# Substitutions in a minibinder against sulfide dehydrogenase subunit beta

The starting design is an 89-residue minibinder that lays its second and third helices against an archaeal protein, sulfide dehydrogenase subunit beta. All structures and outcomes here come from computational prediction rather than measurement, so real binding may differ.

Target sequence: MYRITAKEELDVRDFFMEVEAPHVARAWKPGQFVVLLIHKKGERIPMSVYYADRETGRLGMFIRRHGKTTFDLWDNFDVGDSLYAVAGPLGMPIEVKHYGNVVFVSDAVCGQAENYATLRAMKEAGNYTISIQTFEDRAHSYPEKFLAKPVADEYYLTTEDGSRGIKGHYLDVLRELIEKDKVDIVFGGGKLGSLKKLADLTREYGIPTIVTVRQIMVDGTGMCGSCRILYDGEIKFACRDGPMFDAHKVDWDDVIRRDGRFVREQEIAKKHYLESKGVV

Starting binder: DEDFIFEYIDEENRENIKLSLEFYMDQIEPIPKEESPEEVEEILESRIESMAEALVYQLEAFGVDDEEELEKFKEFFKELLKEFFEEIR

Co-folded model of the target and the binder:
């Protein structure tokens, strides 16, 4: 059914998983995500796609151990076991075409996965692909075989503490590339605070910038939360209208304020509100 | 009832669409009862439109590429979603 065909640690928190899902793998396009159901009565968790292989019918995913379901998946499911279901693809696909020099920047699990899949598609479309992957430190970085290095035309790895690769953040490397006139468009994924800074940087230079805005998938946790965003003066839903958006049209202060990182006070207020309304 | 009646979609794809719809239902935030009737209606209409559009893109991925057929499916999804929201509200 949805048989696990590979499972491997990426770092101290993240793991790679490959599953059989031939109908989903055949239908999937870059920019779309999938939904996992581990148990029949479990939560439905959204997941970024690292690759979809139409010939083998397999999906590769990067998953962060964060909540009950993702810990359960790591602890209790092995190669040969099956997930209850894989649904999708969901979300809007991106436009794959020739842009020129395409730069991919990422600093969190979902962005590392999505950017890999998108980079491969853009390279096939004749683009010159540059990948900049940022990790916190060596312990939170991935083995080389899961990095974009083998597939990108140009590659940079940064760690914020300098323990691996270049010390710094993808923003530092991207600025240098922009100053060398090597950037026609940027695709970004990862932490919302970094995406806001990315949008500010690229707006200054008039560079088109497409980002994943998906609160429930920012950390790859599958946590349920509002995916509502304010976009060019309209309300959009990341899980339905996205997850890929023009970074220059996103109201980043609103998105960050509403972020499903579940600020403790917001969580308490949400619980009290829901109980007072007799809903959930 | 959210059962699909489409002959051209096999059982696995119908189950996939059902689970996709259920995922979208999981994402619905409650609307404060103090919101005006007009604001409530506007929020619901936007949600229904967005959900139906996403499901239509899924159908395109399953090989449904006739624009007239896709529009019929979109209206069908919207009607199902409207009935669901009426039932739970």
């Amino acid at each position: 059914m949805y048989r696990i065909t590979a499972k491997e640690e990426l770092d101290v928190r993240d793991f790679f998983m490959e599953v059989e899902a031939p109908h989903v793998a055949r239908a999937w396009k870059p920019g779309q995500f999938v939904v996992l159901l581990i148990h029949k009565k479990g939560e439905r968790i959204p997941m970024s796609v690292y690759y979809a292989d139409r010939e083998t019918g397999r999906l590769g995913m990067f998953i962060r151990r964060h909540g009950k379901t993702t810990f359960d998946l790591w602890d209790n499911f092995d190669v040969g076991d099956s997930l209850y279901a894989v649904a999708g693809p969901l979300g809007m696909p991106i436009e794959v075409k020739h842009y020129g020099n395409v730069v991919f920047v990422s600093d969190a699990v979902c962005g590392q996965a999505e950017n890999y899949a998108t980079l491969r598609a853009m390279k096939e479309a004749g683009n010159y692909t540059i990948s900049i992957q940022t990790f916190e430190d060596r312990a939170h970085s991935y083995p080389e075989k899961f990095l974009a290095k083998p597939v990108a035309d140009e590659y940079y790895l940064t760690t914020e503490d300098g323990s691996r690769g270049i010390k710094g953040h993808y923003l530092d490397v991207l600025r240098e590339l922009i100053e060398k006139d090597k950037v026609d468009i940027v695709f970004g994924g990862g932490k919302l605070g970094s995406l806001k800074k990315l949008a500010d940087l690229t707006r200054e230079y008039g560079i088109p910038t497409i980002v994943t805005v998906r609160q429930i998938m920012v950390d790859g946790t599958g946590m349920c939360g509002s995916c509502r965003i304010l976009y060019d003066g309209e309300i959009k839903f990341a899980c339905r209208d996205g997850p890929m958006f023009d970074a220059h049209k996103v109201d980043w202060d609103d998105v960050i304020r509403r972020d499903g990182r579940f600020v403790r006070e917001q969580e308490i207020a949400k619980k009290h509100y829901l109980e007072s309304k007799g809903v959930v | 009832d959210e059962d699909f009646i489409f002959e051209y979609i096999d059982e696995e794809n119908r189950e996939n669409i059902k689970l996709s719809l259920e995922f979208y239902m999981d994402q619905i935030e409650p609307i404060p009862k103090e919101e005006s009737p007009e604001e409530v209606e506007e929020i619901l209409e936007s949600r229904i439109e967005s959900m139906a559009e996403a499901l239509v893109y899924q159908l395109e991925a399953f090989g449904v590429d006739d624009e007239e057929e896709l529009e019929k499916f979109k209206e069908f999804f919207k009607e199902l979603l409207k009935e669901f929201f009426e039932e739970i509200r």

On binder helix 2, Phe23 nestles among target Phe33, Val35, Arg44, Pro46 and Leu90, while binder Glu22 and Asp26 form salt bridges with that arginine. Helix 3 runs past target Phe237 and Arg240 toward Gly88, Pro89 and Met92.

Each step makes substitutions in the baseline, the best binder so far, and is judged against it.

## Step 1: Ala54Glu + Gln58Phe

What do an acid and an aromatic ring do on helix 3? The pair is predicted to be deleterious. Binder Ala54 rests against target Arg240, and binder Gln58 hydrogen-bonds to the backbone of target Gly88. The variant cannot be placed reliably; crowding or the missing amide could be responsible.

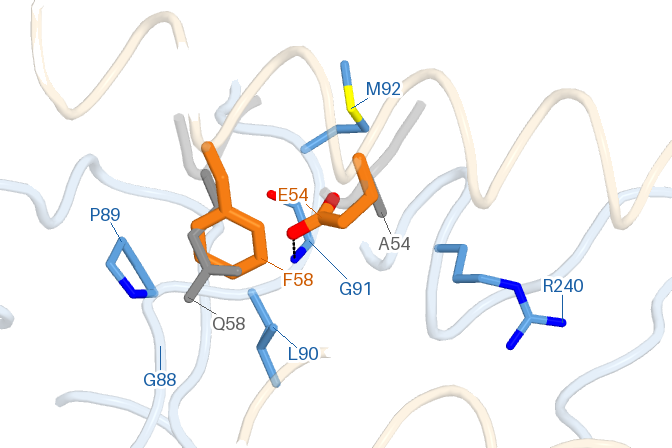
Ala54Glu + Gln58Phe near target Gly88, Met92 and Arg240, with old side chains gray, new ones orange and target residues blue. The close-ups each come from a single predicted structure, whose polar contacts are dashed; a bond that most other predictions lack is treated as absent in the text.

## Step 2: Asn16Ser + Gln27Glu

What if two amides become serine and glutamate? Predicted binding is weaker. Binder Asn16 lies against target Ala87 and Gly88, hydrogen-bonding to the latter's backbone, while binder Gln27 only grazes the target around Gly225. Serine may be too short for that bond, though the variant's pose is uncertain.

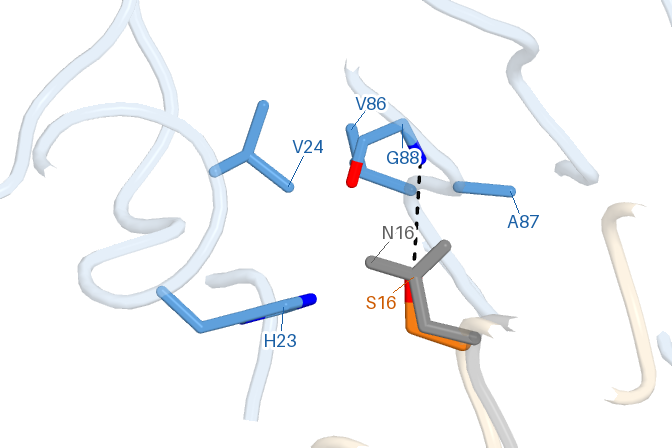
Asn16Ser beside target His23, Ala87 and Gly88.

## Step 3: Glu12Phe

How does phenylalanine fare at position 12? It is predicted to be strongly deleterious. Binder Glu12 touches and hydrogen-bonds to target His23. No dependable pose emerges with phenylalanine, which cannot make that bond, suggesting that this design relies on a polar partner for the histidine.

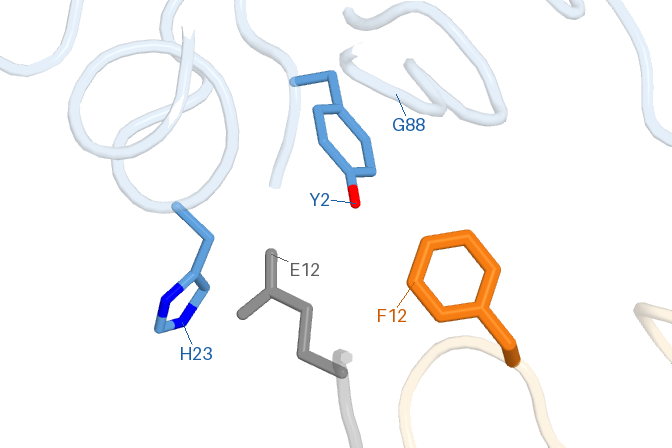
Glu12Phe laid onto the baseline pose, near target Tyr2, His23 and Gly88.

## Step 4: Glu22Tyr + Phe23Leu

What follows from changing these neighbors together? Predicted binding is far weaker, and the placement is unresolved. Tyrosine lacks the charge that pairs binder Glu22 with target Arg44, and leucine offers less surface than binder Phe23 to the target's hydrophobic patch. Either loss could matter.

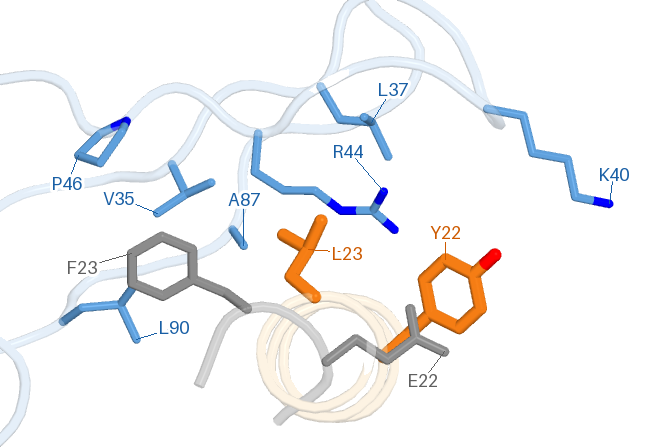
Glu22Tyr + Phe23Leu with target Val35, Arg44, Pro46 and Leu90.

## Step 5: Asn16Leu + Ala61Gln

How about leucine at 16 and glutamine at 61? The combination is predicted to be deleterious. Leucine cannot reproduce the hydrogen bond from binder Asn16 to target Gly88, and glutamine adds bulk where binder Ala61 meets target Ala27. Without a trustworthy pose, both explanations remain tentative.

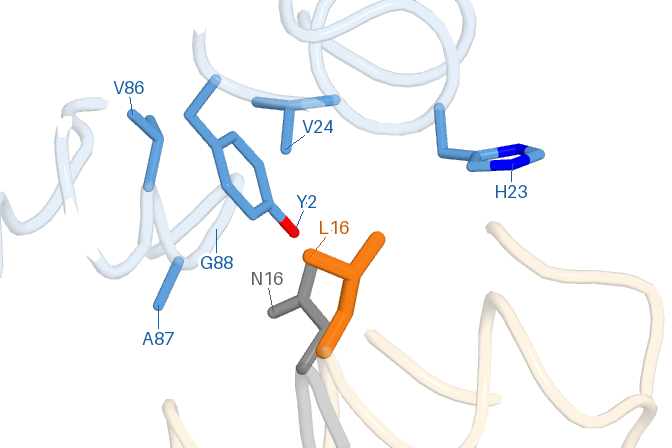
Asn16Leu near target His23, Val24, Ala87 and Gly88.

## Step 6: Phe23Leu + Arg47Gln

What happens when Phe23Leu has a different partner? Predicted binding weakens. The binder gives up its ring in the hydrophobic patch, along with the arginine that lies against target Phe237. Reduced packing is a plausible cause, but the new contacts cannot be established.

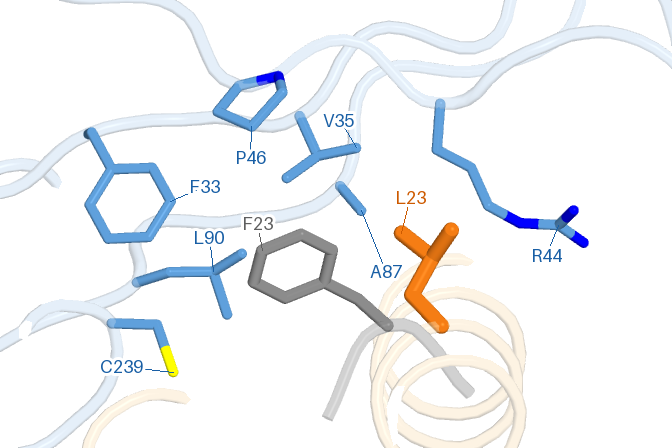
Phe23Leu among target Phe33, Val35, Pro46 and Leu90.

## Step 7: Ser50Ala

What does removing one hydroxyl do? It is predicted to be beneficial, and Ser50Ala enters the baseline, until now the starting design. Binder Ser50 contacts target Arg240 and hydrogen-bonds to target Asp241. Alanine forgoes that bond but fits against both Phe237 and Arg240 of the target, suggesting that a small nonpolar group suits this spot.

Elsewhere, binder Leu19 gains contacts with target Leu37, Arg44 and Ala85. Binder Ser20 loses its packing against target Leu90, and binder Gln58 its hydrogen bond.

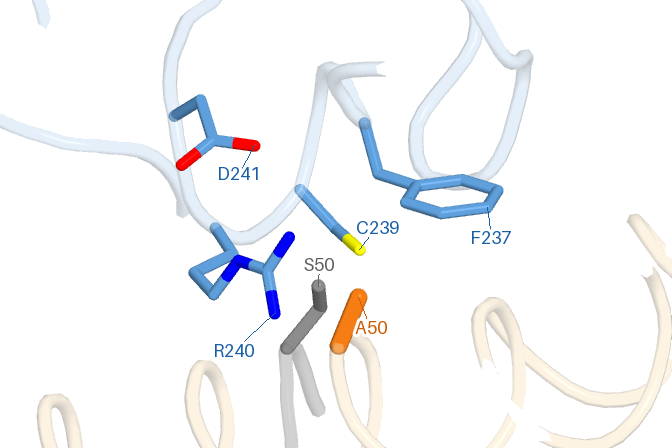
Ser50Ala with target Phe237, Arg240 and Asp241.

## Step 8: Arg47Met

How does methionine compare with arginine at 47? Predicted binding is weaker. Both side chains lie against target Phe237, so the local contact does not explain the result. The cost may be indirect, as binder Phe23 and Gln27 lose their packing against target Gly225 and Ser226, respectively.

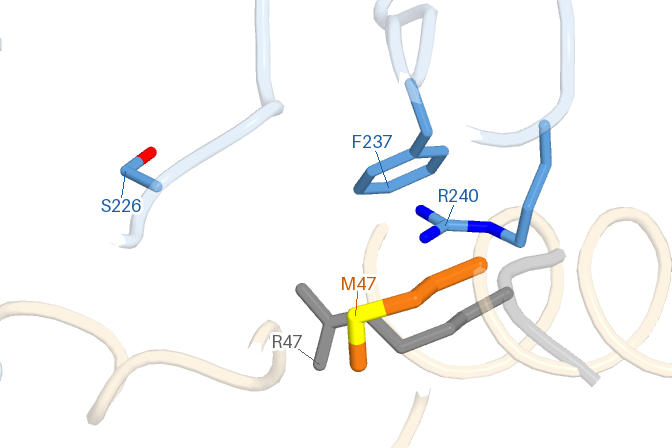
Arg47Met near target Ser226, Phe237 and Arg240.

## Step 9: Glu34Tyr + Glu38Asp

What if two glutamates become tyrosine and aspartate? The pair is predicted to be strongly deleterious. Neither binder glutamate touches the target consistently in the baseline, and the variant has no reliable placement. The contacts leave this result unexplained.

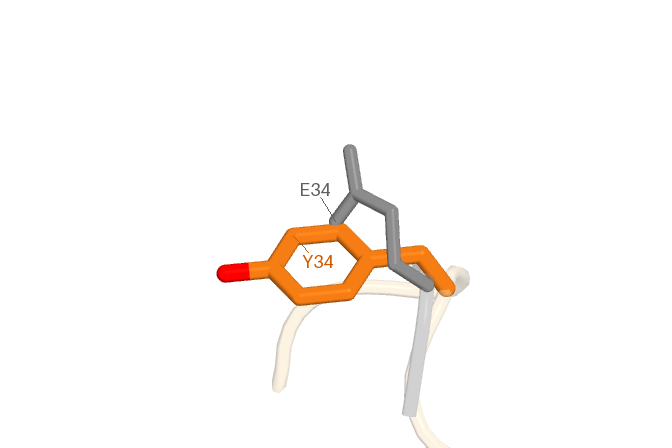
Glu34Tyr, with no target residue close enough to draw.

## Step 10: Glu35Asn + Ala50Leu

How do a neutral residue at 35 and a larger one at 50 fare? Predicted binding is much weaker, with no settled pose. Binder Glu35, in a loop, only brushes target Arg228, whereas binder Ala50 sits against target Phe237 and Arg240. Leucine may overfill that space, although the lost charge could also contribute.

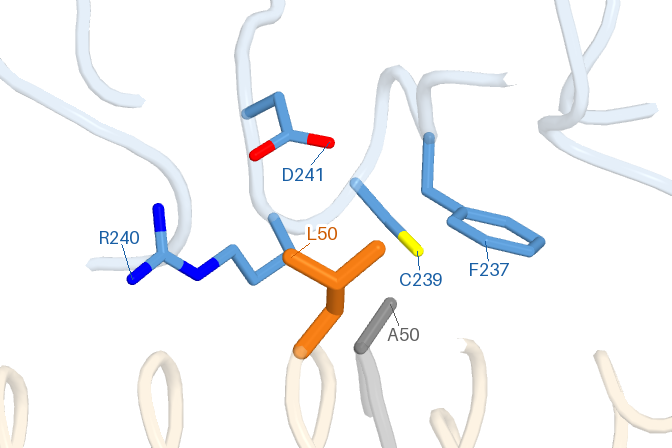
Ala50Leu beside target Phe237, Cys239 and Arg240.

## Step 11: Pro30Met + Ser46Leu

What comes of two larger hydrophobic side chains? Predicted binding is stronger, and both join the baseline. Binder Met30 lightly touches target Met217, where proline has no lasting contact. Binder Leu46 meets target Phe237 as serine does, probably giving the ring a better nonpolar partner.

Binder Gln27 and Arg47 also gain hydrogen bonds to target Ser226. A salt bridge forms between binder Glu39 and target Arg258, while one between binder Glu29 and target Arg261 disappears. Neither substitution can be credited alone.

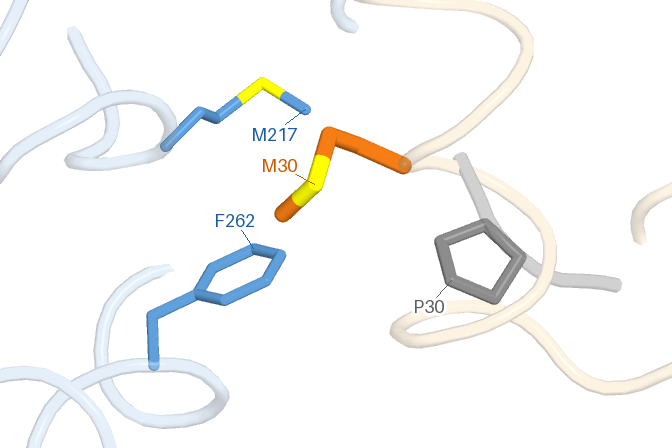
Pro30Met near target Met217 and Phe262, with the old binder laid onto the new pose.

## Step 12: Ser20Glu + Glu22Met

What if the negative charge moves from 22 to 20? The change is predicted to be highly deleterious. Methionine cannot keep the salt bridge to target Arg44. Binder Ser20 skims target Ala87, Gly88 and Leu90, a surface with no positive charge to welcome glutamate. Both could hurt, though the resulting pose is unclear.

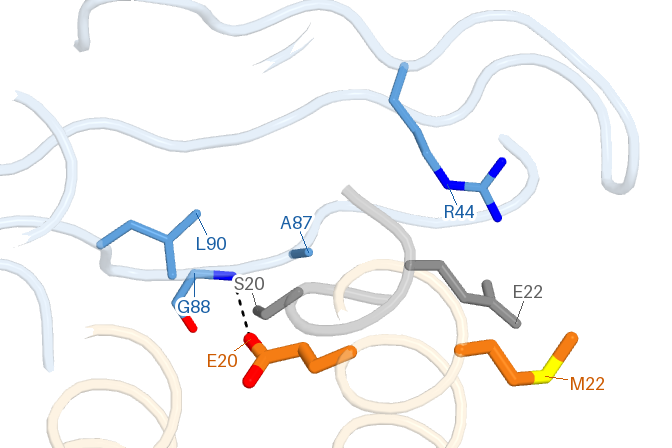
Ser20Glu + Glu22Met with target Arg44, Ala87, Gly88 and Leu90.

## Step 13: Ile43Leu + Gln58Leu

What do two leucines do on helix 3? Together they are predicted to be beneficial, and both are carried forward. Binder Leu43 keeps isoleucine's contact with target Arg228 and also reaches target Ile235. Binder Leu58 settles against target Gly88 and Pro89, which glutamine by now only grazes.

Binder Ser20 and Tyr24 gain packing against target Leu90, while binder Leu19 loses its contacts from step 7. A closer nonpolar fit may explain the joint gain.

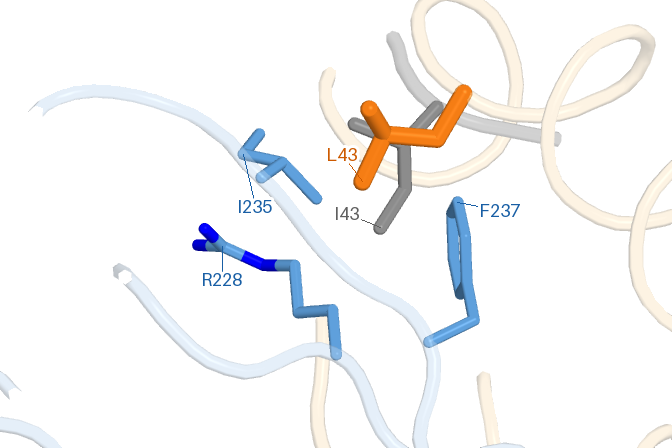
Ile43Leu beside target Arg228, Ile235 and Phe237.

## Step 14: Asn16Gly + Glu35Gln

How does the binder respond to glycine at 16 and glutamine at 35? Predicted binding is far weaker, and no pose is convincing. Glycine removes the side chain that bonds to target Gly88 and may loosen the helix. Binder Glu35 now forms salt bridges with target Arg228 and Arg258 in the baseline, which neutral glutamine cannot replace.

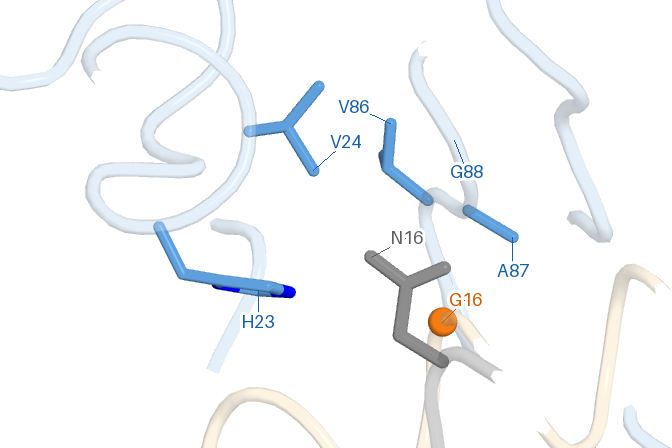
Asn16Gly laid onto the baseline pose, near target His23, Ala87 and Gly88.

## Step 15: Glu22Lys + Glu39Lys

What does reversing two charges do? It is predicted to be strongly deleterious. Binder Glu22 and Glu39 pair with target Arg44 and Arg228, respectively. With lysines, both salt bridges vanish and the binder shifts: its Lys22 still contacts target Arg44, while its Lys39 merely brushes target Ile235. Repulsion from the arginines is a likely contributor.

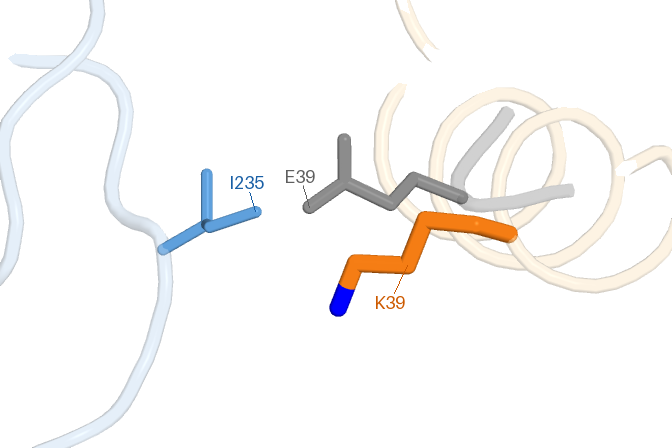
Glu39Lys near target Ile235, with the old binder laid onto the new pose.

## Step 16: Gln27Val + Arg47Tyr

What about valine at 27 and tyrosine at 47? Predicted binding is weaker. Binder Gln27 and Arg47 both hydrogen-bond to target Ser226. Valine only skims target Cys224, Gly225 and Cys227, and tyrosine retains just the contact with target Phe237. New hydrogen bonds from binder Tyr24 and Glu34 to the target backbone apparently do not compensate.

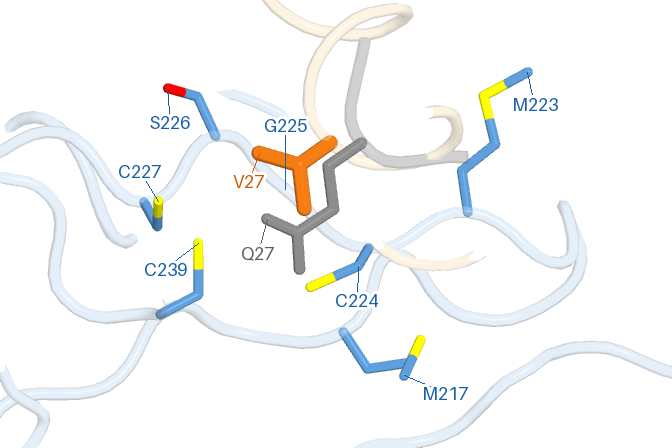
Gln27Val near target Met217, Cys224, Gly225 and Ser226.

## Step 17: Arg47Met

How does methionine at 47 fare in the current baseline? It is again predicted to be deleterious. It keeps the contact with target Phe237 but loses the bond to the backbone of target Ser226. Among other rearrangements, binder Glu39 loses its salt bridge to target Arg228, while binder Glu34 gains one to target Arg261. The lost hydrogen bond is probably only part of the reason, since arginine is also favored without it in step 8.

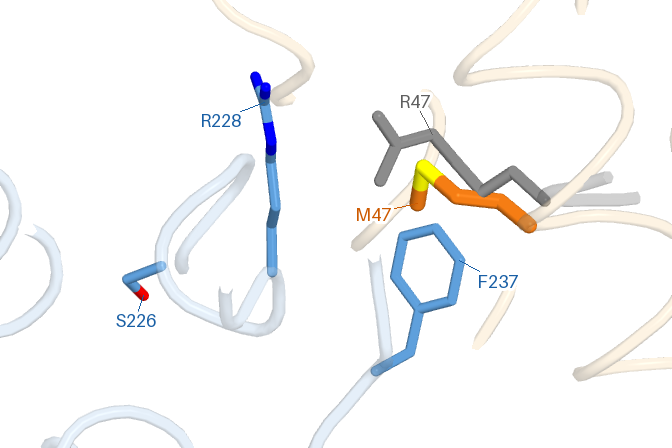
Arg47Met with target Ser226, Arg228 and Phe237.

## The final design

The best design carries Pro30Met + Ile43Leu + Ser46Leu + Ser50Ala + Gln58Leu. Its predicted binding is far stronger than that of the starting design, and its interface is modelled with confidence.

Final binder: DEDFIFEYIDEENRENIKLSLEFYMDQIEMIPKEESPEEVEELLELRIEAMAEALVYLLEAFGVDDEEELEKFKEFFKELLKEFFEEIR

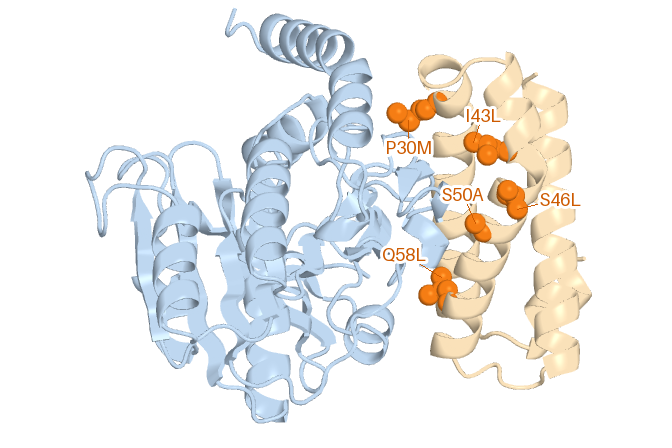
The final complex, with the target pale blue, the binder pale orange and side chains that differ from the start as orange spheres.

## What this target wants from a binder

The predictions favor nonpolar packing along both helices. Binder Phe23 and Tyr24 cover the patch around target Leu90, and binder Leu58 meets target Gly88 and Pro89. Leucines at binder positions 43 and 46 and a small alanine at 50 line the surface formed by target Ile235, Phe237 and Arg240. Of the retained substitutions, only Ser50Ala is tested alone.

They also favor acids facing the target's arginines: binder Glu22 and Asp26 at target Arg44, and binder Glu35 and Glu39 at target Arg228. Binder Asn16, Gln27 and Arg47 supply hydrogen bonds to the backbone of target loops.

The clearest things to avoid, judging by single substitutions, are phenylalanine at binder position 12 and methionine at 47. Paired substitutions argue more tentatively against replacing binder Asn16, Phe23 or Gln27, removing or reversing the interface's negative charges, and putting a bulky side chain at 50.